Side-chain changes in a minibinder against a Rhodospirillales PAS domain protein

A glycine, the first of two in a row along a strand, marks the middle of the binding site on this PAS domain-containing protein from Rhodospirillales. Arginine-rich helices lie nearby. All structures and binding outcomes described here were computed, and no affinity measurement supports them.

Target sequence: MQDQPKNDGMERRMVHRLLMHWRSAQQGEGIPDLKDVLSRDLGDIHPCIYVLEIDDELADPFFQRIGLAFADEGNNLLVGQPLSEAPENTLLCHAAKYFSRVQVKQIPITLGGEFEHTNGDTILYRSIIMPTCDDDGAMRFLIGAANCKSKDA

Starting 84-residue minibinder: EEEEEEENEFVFDLGEFSRPLEKVFFNYVEGESDEEEVLEVLEGEDSEEVRLAFRLLRYLFYPDDFDDSDEVKSIKREWRRRRQ

This is the structural model for those sequences.
Amino acid sequence: MQDQPKNDGMERRMVHRLLMHWRSAQQGEGIPDLKDVLSRDLGDIHPCIYVLEIDDELADPFFQRIGLAFADEGNNLLVGQPLSEAPENTLLCHAAKYFSRVQVKQIPITLGGEFEHTNGDTILYRSIIMPTCDDDGAMRFLIGAANCKSKDA
Amino acid sequence: EEEEEEENEFVFDLGEFSRPLEKVFFNYVEGESDEEEVLEVLEGEDSEEVRLAFRLLRYLFYPDDFDDSDEVKSIKREWRRRRQ
Repeated sequence: MQDQPKNDGMERRMVHRLLMHWRSAQQGEGIPDLKDVLSRDLGDIHPCIYVLEIDDELADPFFQRIGLAFADEGNNLLVGQPLSEAPENTLLCHAAKYFSRVQVKQIPITLGGEFEHTNGDTILYRSIIMPTCDDDGAMRFLIGAANCKSKDA
Repeated sequence: EEEEEEENEFVFDLGEFSRPLEKVFFNYVEGESDEEEVLEVLEGEDSEEVRLAFRLLRYLFYPDDFDDSDEVKSIKREWRRRRQ
């Protein structure tokens, strides 16, 4: 009987694959349109994607989209809510918290690390967050993706 | 000695990497490049910050490749110092 550890919940290349789609949607060195990134054949990346919308009148961006990989209880209820409503010690909270660095630098930011989940597990994660434009060319959206695994698994 | 691992998040500004370095970075972290390929690219575009980033990400995914004692603490401390 084979009992394999569950380390296949973090596909290593997911962040790189999304970055490549973002690069392919660029025109030159500009920031690509969100719709052009999302229209690419993203395959199994789709469930791991989230989108933040920047509102000029609000300090916090808010969730425009949240992929199914984040849809534990409560996370899918965050669509339309500000990032500050994301629960602490969740993957989504850790993945998205550097949004302001993306706004300032207007470049892709990758991050990784570990955090302690509320269930006591140490979680290793990798994520990316990147600027994208609306149909008018304004940087209105941030597209991100993340996955994780338990360190002890 | 005090615990230094309260916050273990490491952020990398990918847009500041050249395209060849970006490719090597991801291939190394994902296990598709060996260290000799990394060192060849790093000689031309290397910085101490890039070397630290590679080692930190490798620790996050392959902790068994590292001594958990002073080496990891030193890498994390140096990274935080340079980001401040």

The binder's strand paired with the target's backbone at Thr110 and Gly112, while its first and third helices covered the adjoining surface. Each round was compared with the parent sequence, the best design up to that point.

The first round made Glu22Tyr in the binder's first helix, where the glutamate lay against target Leu19 and formed a salt bridge with target Arg23. Predicted binding fell relative to the parent sequence. The variant could not be placed reliably, perhaps because tyrosine cannot balance the arginine's charge.

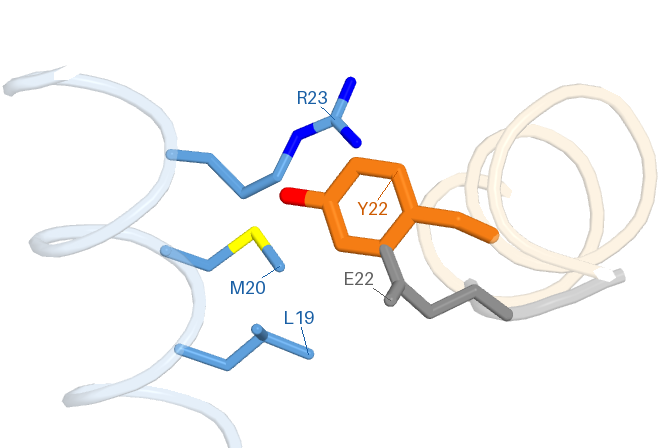
Glu22Tyr near target Leu19, Met20 and Arg23, with the old side chain gray, the new one orange and target residues blue. These views use one predicted model apiece and draw its polar contacts as dashes; the text goes by what most predictions agree on, which may be fewer bonds.

Val11Trp changed a binder strand residue that rested on target Tyr98 and Arg101. As modeled, it left binding essentially unaffected. Tryptophan kept both partners, though binder Asp13 stopped packing against target Lys105. The position apparently had room for bulk without rewarding it, and valine was retained.

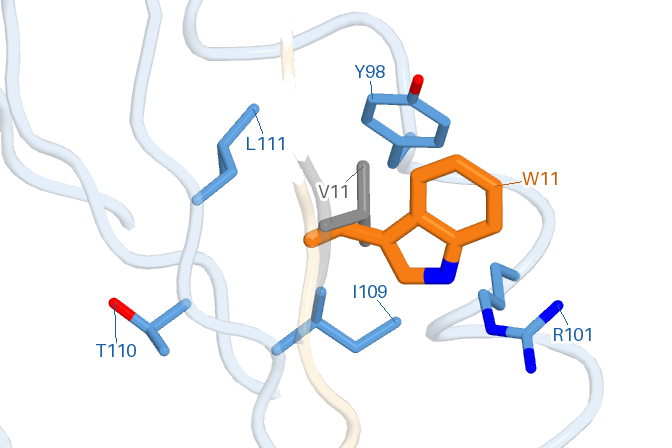
Val11Trp with target Tyr98, Arg101, Ile109, Thr110 and Leu111.

Glu32Ile replaced a binder loop residue that only grazed target Arg13. Introducing it brought a decline in predicted binding. No dependable complex emerged, which so slight a contact does not readily explain.

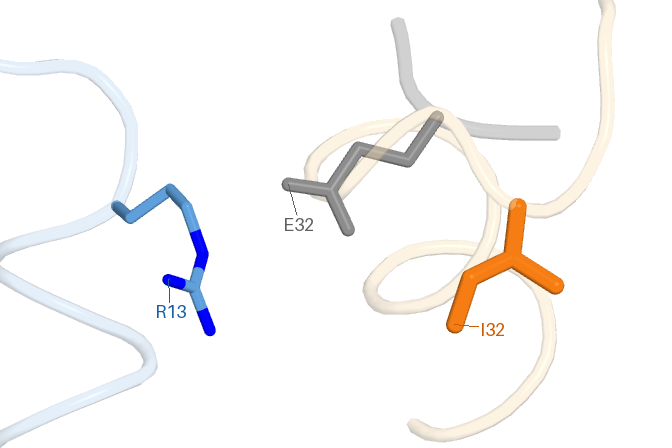
Glu32Ile overlaid on the parent pose beside target Arg13.

The next round combined Glu9Asp/Leu60Pro/Phe61Met. Binder Glu9 had hydrogen-bonded to target His94 and Tyr125 and paired with Lys97; in the third helix, Leu60 covered target Gly112 and Gly113, and Phe61 met Met10 and Arg126. Modeling suggested that the binder lost affinity. Its placement became uncertain. Aspartate has less reach and proline disrupts helices, but the effects could not be separated.

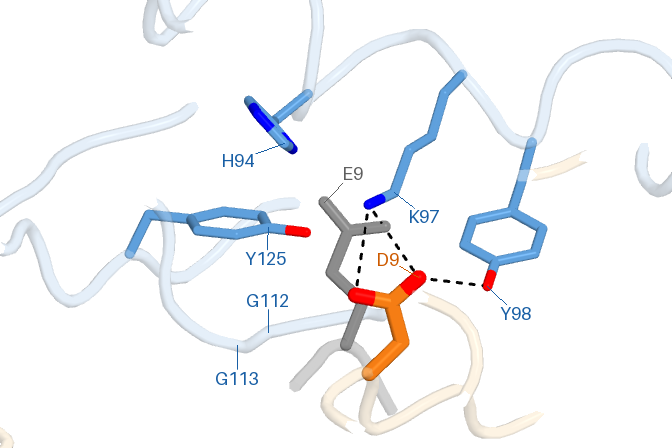
Glu9Asp with target His94, Lys97, Tyr98, Gly112, Gly113 and Tyr125.

Phe26Leu altered a first-helix residue lying on target Val15, His16 and Leu19. It left the binder's predicted hold looser. No convincing pose was found, suggesting that leucine covered this helical patch less well than the phenyl ring.

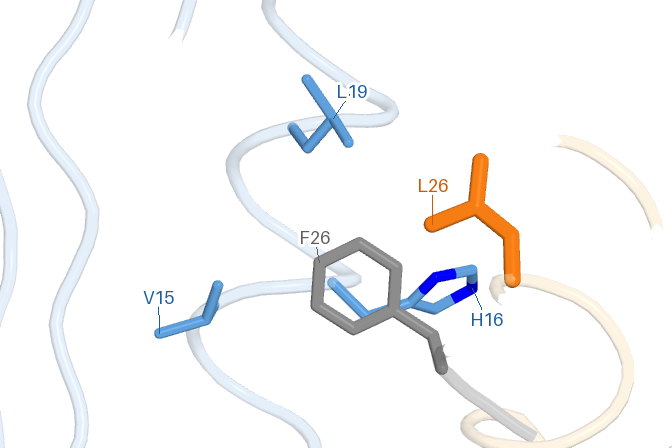
Phe26Leu with target Val15, His16 and Leu19.

In Phe10Arg/Phe12Leu/Tyr62His, the two binder phenylalanines had paired through their backbones with target Gly112 and Thr110, respectively, with Phe12 also packing on Thr110. Binder Tyr62 had contacted and hydrogen-bonded to target Arg12. The computed verdict was a loss. The binding mode was unresolved; a positive charge added near a basic surface, or reduced aromatic packing, may have contributed.

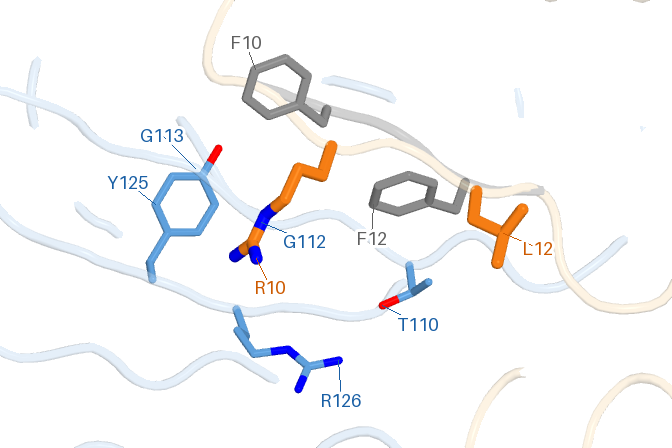
Phe10Arg/Phe12Leu with target Thr110, Gly112, Gly113, Tyr125 and Arg126.

Arg83Tyr removed a positive charge in the binder's fourth helix that lay close to target Arg101. The predicted result was near parity with the parent sequence. Tyrosine made no lasting contact, and gains and losses appeared elsewhere. The repulsion seemed to cost little, and the change was not kept.

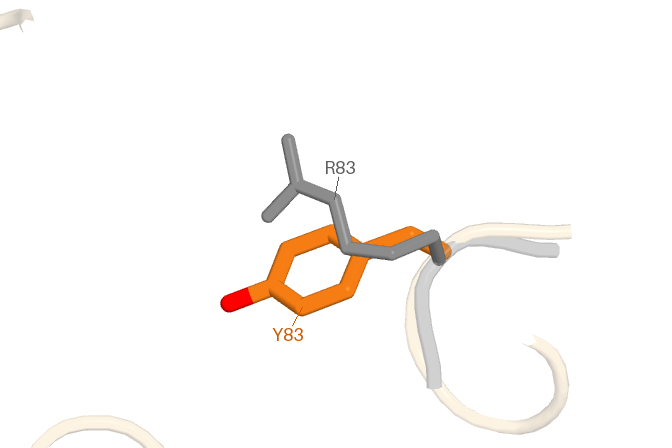
Arg83Tyr, with the parent binder overlaid on the new pose and no target residue near enough to draw.

Arg19Phe changed a first-helix residue that pressed against the like-charged target Arg23. In the model, binding appeared about the same. Phenylalanine found no stable partner, so any relief from repulsion may have been offset by lost packing. Arginine stayed.

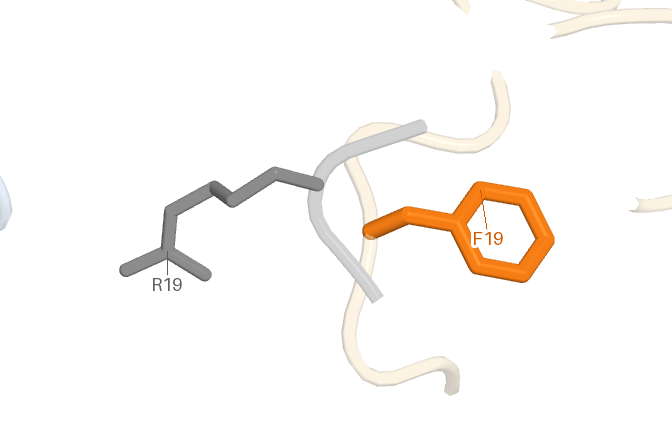
Arg19Phe, with the parent binder overlaid on the new pose and no target residue within drawing range.

Phe61Leu changed the third-helix residue that contacted target Met10 and Arg126. It produced a large improvement in predicted binding. Leucine packed against target Val15 and Thr110, and a backbone hydrogen bond linked it to Arg126, while neighboring binder Leu60 gained Thr110 and Leu111. Leucine's particular shape probably let the helix seat better against the target strand. This variant became the parent sequence.

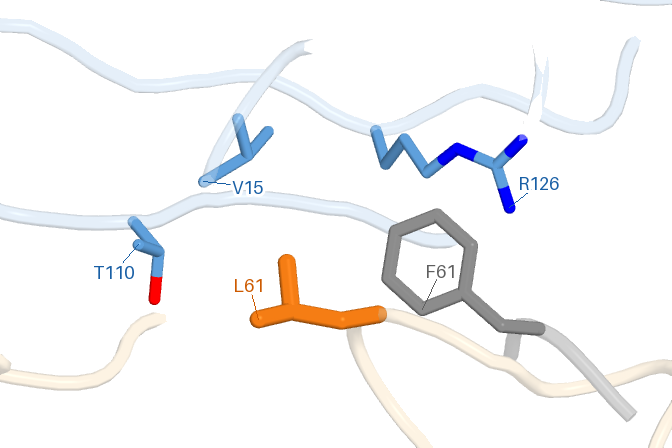
Phe61Leu with target Val15, Thr110 and Arg126, the parent binder overlaid on the new pose.

Phe12Tyr/Glu30Ile/Leu61Val followed. Binder Phe12 had hydrogen-bonded to target Thr110, Glu30 had a salt bridge to Arg13 and a hydrogen bond to His16, and Leu61 held its new contacts. Modeling indicated a large loss of affinity. No reliable pose remained. Removing the acid and shortening the leucine were both plausible causes, though neither was isolated.

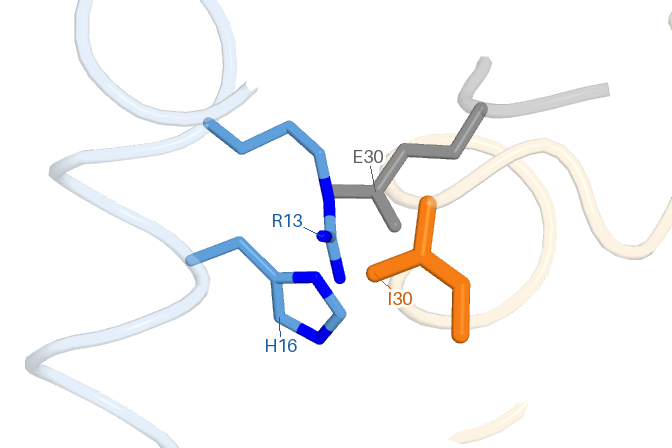
Glu30Ile overlaid on the parent pose with target Arg13 and His16.

Glu9Tyr/Phe12Met/Arg19Leu replaced binder residues that engaged, in turn, target His94, Lys97 and Tyr125; Thr110; and Arg23. The modeled hold became much looser. Binder Tyr9 turned to target Tyr98, Met12 preserved the backbone pairing, and Leu19 scarcely reached Arg23. The salt bridges from position 9 to target Lys97 and from binder Glu30 to target Arg13 both vanished, which may account for the decline.

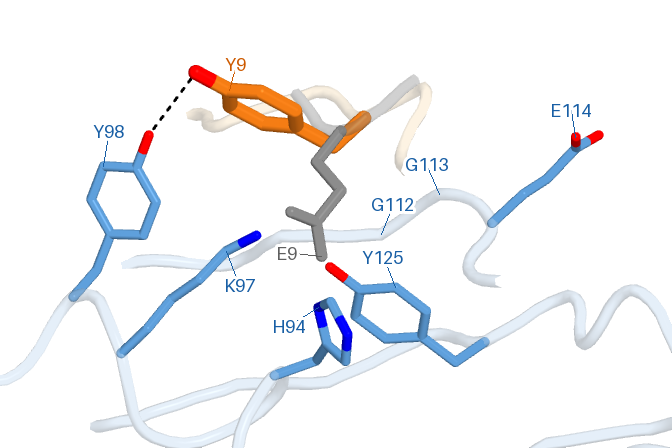
Glu9Tyr with target His94, Lys97, Tyr98, Gly112, Gly113, Glu114 and Tyr125.

Glu9Phe/Phe10Tyr/Leu61Asn altered the same polar network at binder Glu9, the residue paired with target Gly112, and the leucine on target Val15 and Thr110. The prediction was a large loss. The pose shifted: binder Phe9 touched only target Tyr98, Tyr10 kept its pairing and added Gly113, and Asn61 moved to Arg12 and Lys149. Giving up both a salt bridge and nonpolar packing probably outweighed these additions.

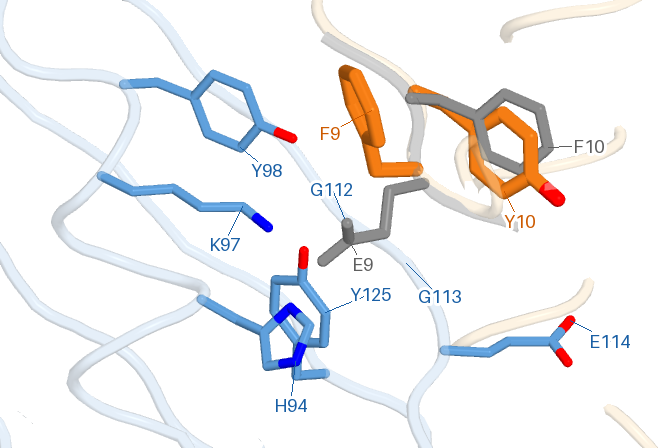
Glu9Phe/Phe10Tyr with target His94, Lys97, Tyr98, Gly112, Gly113, Glu114 and Tyr125.

Tyr62Gly removed a binder loop side chain that rested on target Arg12. Computed binding was weaker than for the parent sequence. The binder moved, and the glycine's backbone hydrogen-bonded to target Arg126. That bond apparently did not replace the ring's packing, and glycine may also have loosened the loop.

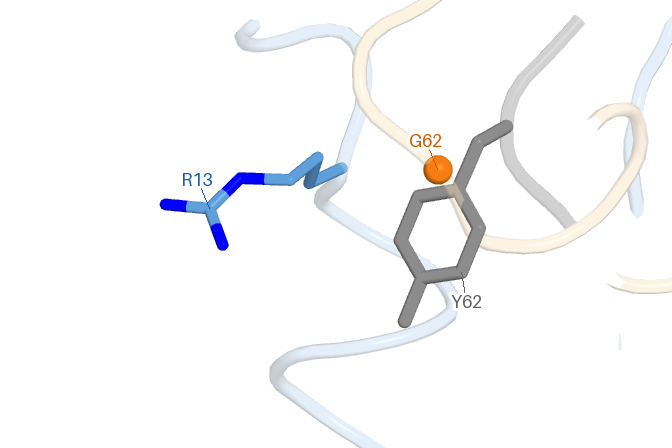
Tyr62Gly near target Arg13, the parent binder overlaid on the new pose.

In Phe26Trp/Leu60Ile/Pro63Arg, binder Phe26 had contacted target His16 and Leu19, Leu60 had spanned Thr110 through Gly112, and Pro63 had met Leu124. The combination appeared to impair modeled binding severely. In a shifted pose, tryptophan traded His16 for Arg23, isoleucine kept only Thr110, and arginine had no regular partner. Poorer nonpolar fit was a likely cause, not assignable to one change.

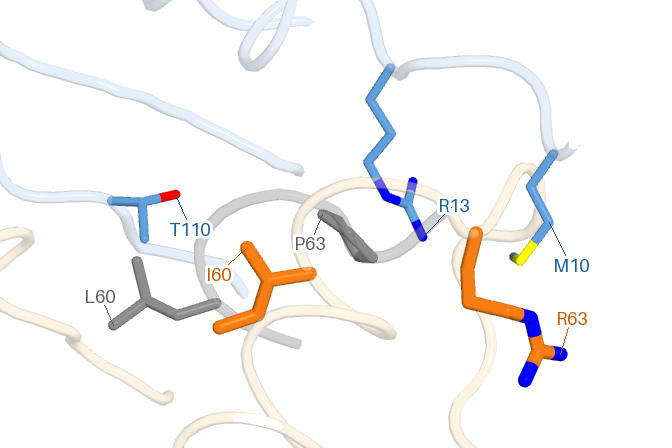
Leu60Ile/Pro63Arg with target Met10, Arg13 and Thr110, the parent binder overlaid on the new pose.

Asp64Met replaced a binder loop residue that formed a salt bridge with target Lys149. Predicted binding declined sharply. Methionine only brushed target Leu124 and Lys149, suggesting that the charge pair had helped anchor this loop.

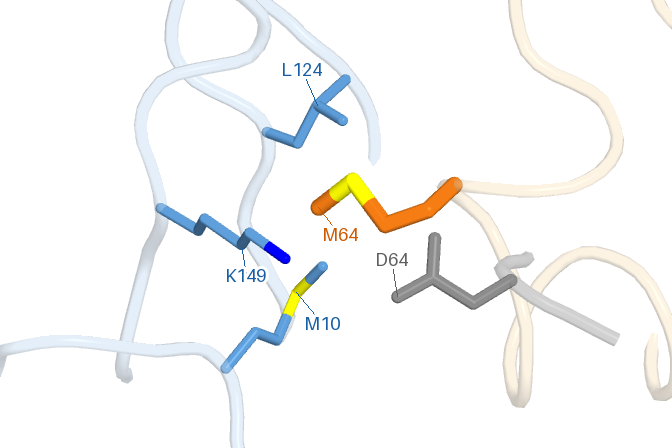
Asp64Met with target Met10, Leu124 and Lys149.

Asp13Asn/Leu60Phe/Asp64Asn changed the binder acid paired with target Arg101 and Lys105, the leucine over Thr110 through Gly112, and the acid paired with Lys149. Modeling suggested reduced affinity. The binder repositioned, with Asn13 bonding to the backbone of target Pro108, Phe60 reaching Val15, His16 and Arg126, and Asn64 barely meeting Asp8. Neutral amides could not reproduce the salt bridges, a plausible reason for the loss.

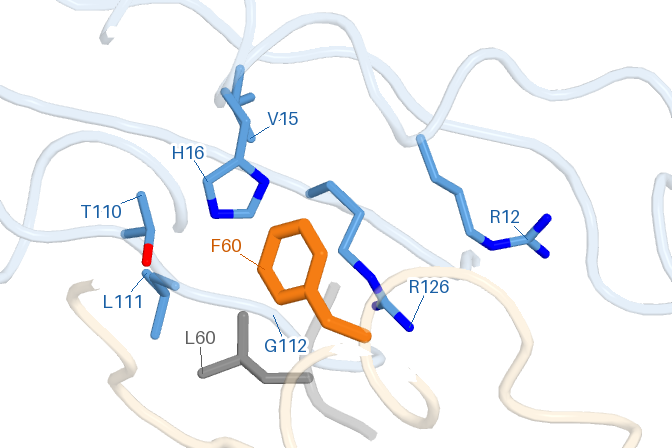
Leu60Phe with target Arg12, Val15, His16, Thr110, Leu111, Gly112 and Arg126.

Glu30Asp/Leu60Met/Glu71Phe involved the binder acid on target Arg13 and His16, the same leucine, and a fourth-helix residue with no persistent target contact. The predicted hold became tighter. The pose adjusted so that binder Asp30 packed against target Arg12 and Arg13 and formed a salt bridge with Arg126. Met60 lay on target Gly113, and Phe71 stayed off the interface. The new charge pairing may have helped, but no change was tested alone. All three entered the parent sequence.

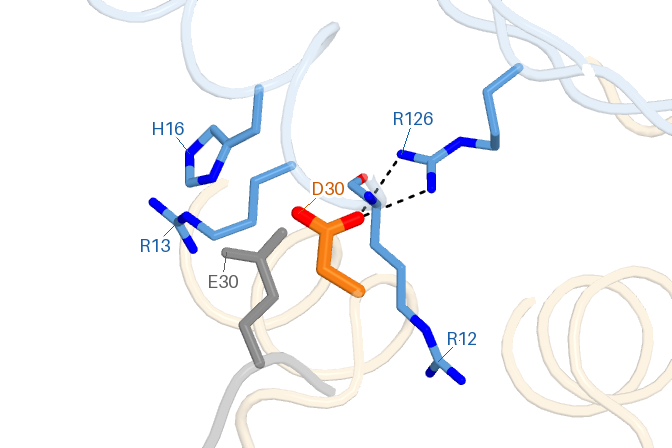
Glu30Asp with target Arg12, Arg13, His16 and Arg126, the parent binder overlaid on the new pose.

Arg51Glu/Pro63Gly/Asp64Met changed third-helix and loop residues that had no consistent target contact in this parent. The computed verdict was a large loss. The pose moved, leaving binder Glu51 without a partner, Gly63 grazing target Leu124 and Met64 against Arg12, while binder Phe26 lost target Leu19. Direct contacts explained little; altered loop shape or charge may have mattered.

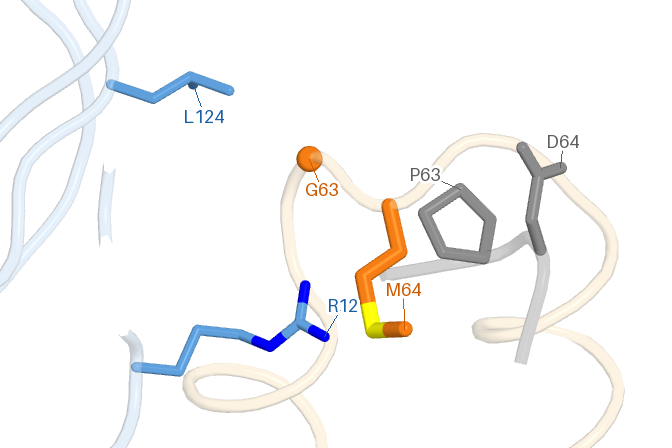
Pro63Gly/Asp64Met with target Arg12 and Leu124, the parent binder overlaid on the new pose.

In Tyr59Lys/Leu61Phe/Asp64Met, only binder Leu61 had steady contacts, packing on target Arg126 with a backbone hydrogen bond to Lys149. Predicted binding fell far below that of the parent sequence. No trustworthy pose was obtained, consistent with the earlier single changes favoring leucine at 61 and aspartate at 64.

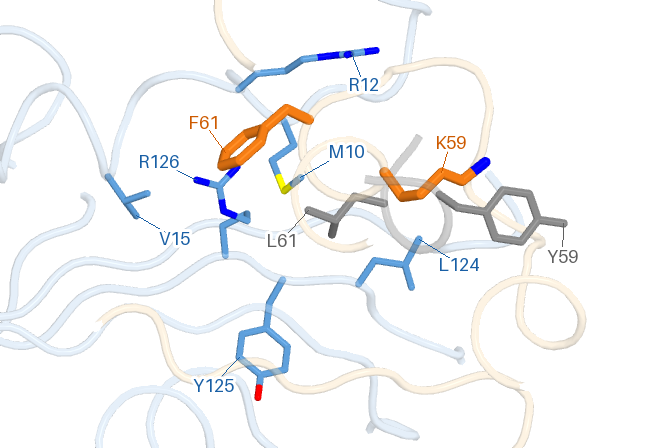
Tyr59Lys/Leu61Phe overlaid on the parent pose with target Met10, Arg12, Val15, Leu124, Tyr125 and Arg126.

The best design carried Glu30Asp/Leu60Met/Phe61Leu/Glu71Phe. Its interface was modeled with confidence, and its predicted binding was far better than the starting design's.

Final sequence: EEEEEEENEFVFDLGEFSRPLEKVFFNYVDGESDEEEVLEVLEGEDSEEVRLAFRLLRYMLYPDDFDDSDFVKSIKREWRRRRQ

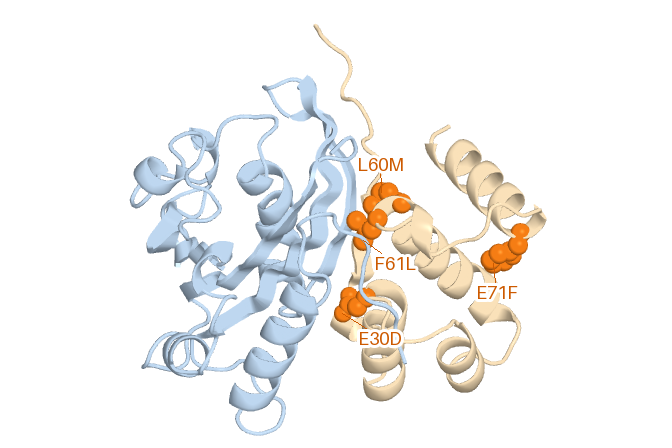
The final complex, with the target pale blue, the binder pale orange and side chains differing from the start as orange spheres.

Overall, the predictions favored a binder whose residues 8, 10, 12 and 14 paired backbone to backbone with target Glu114, Gly112, Thr110 and Pro108, with acids facing the surrounding basic residues. Binder Glu9 met target Lys97, Asp13 met Arg101 and Lys105, Glu22 met Arg23, and Asp30 met Arg126, although only Glu22 among these was changed alone. The models also preferred phenylalanine at binder position 26, over target His16 and Leu19, leucine at 61, and tyrosine at 62, against target Arg12. Methionine at 60 was supported only in combination. Extra bulk at binder position 11 and removal of the arginines at 19 or 83 brought no predicted benefit. The predictions argued against shrinking the side chains at 26 and 62, restoring phenylalanine at 61, and neutralizing acids near the interface, including Glu32 and Asp64, even where their direct contacts looked slight.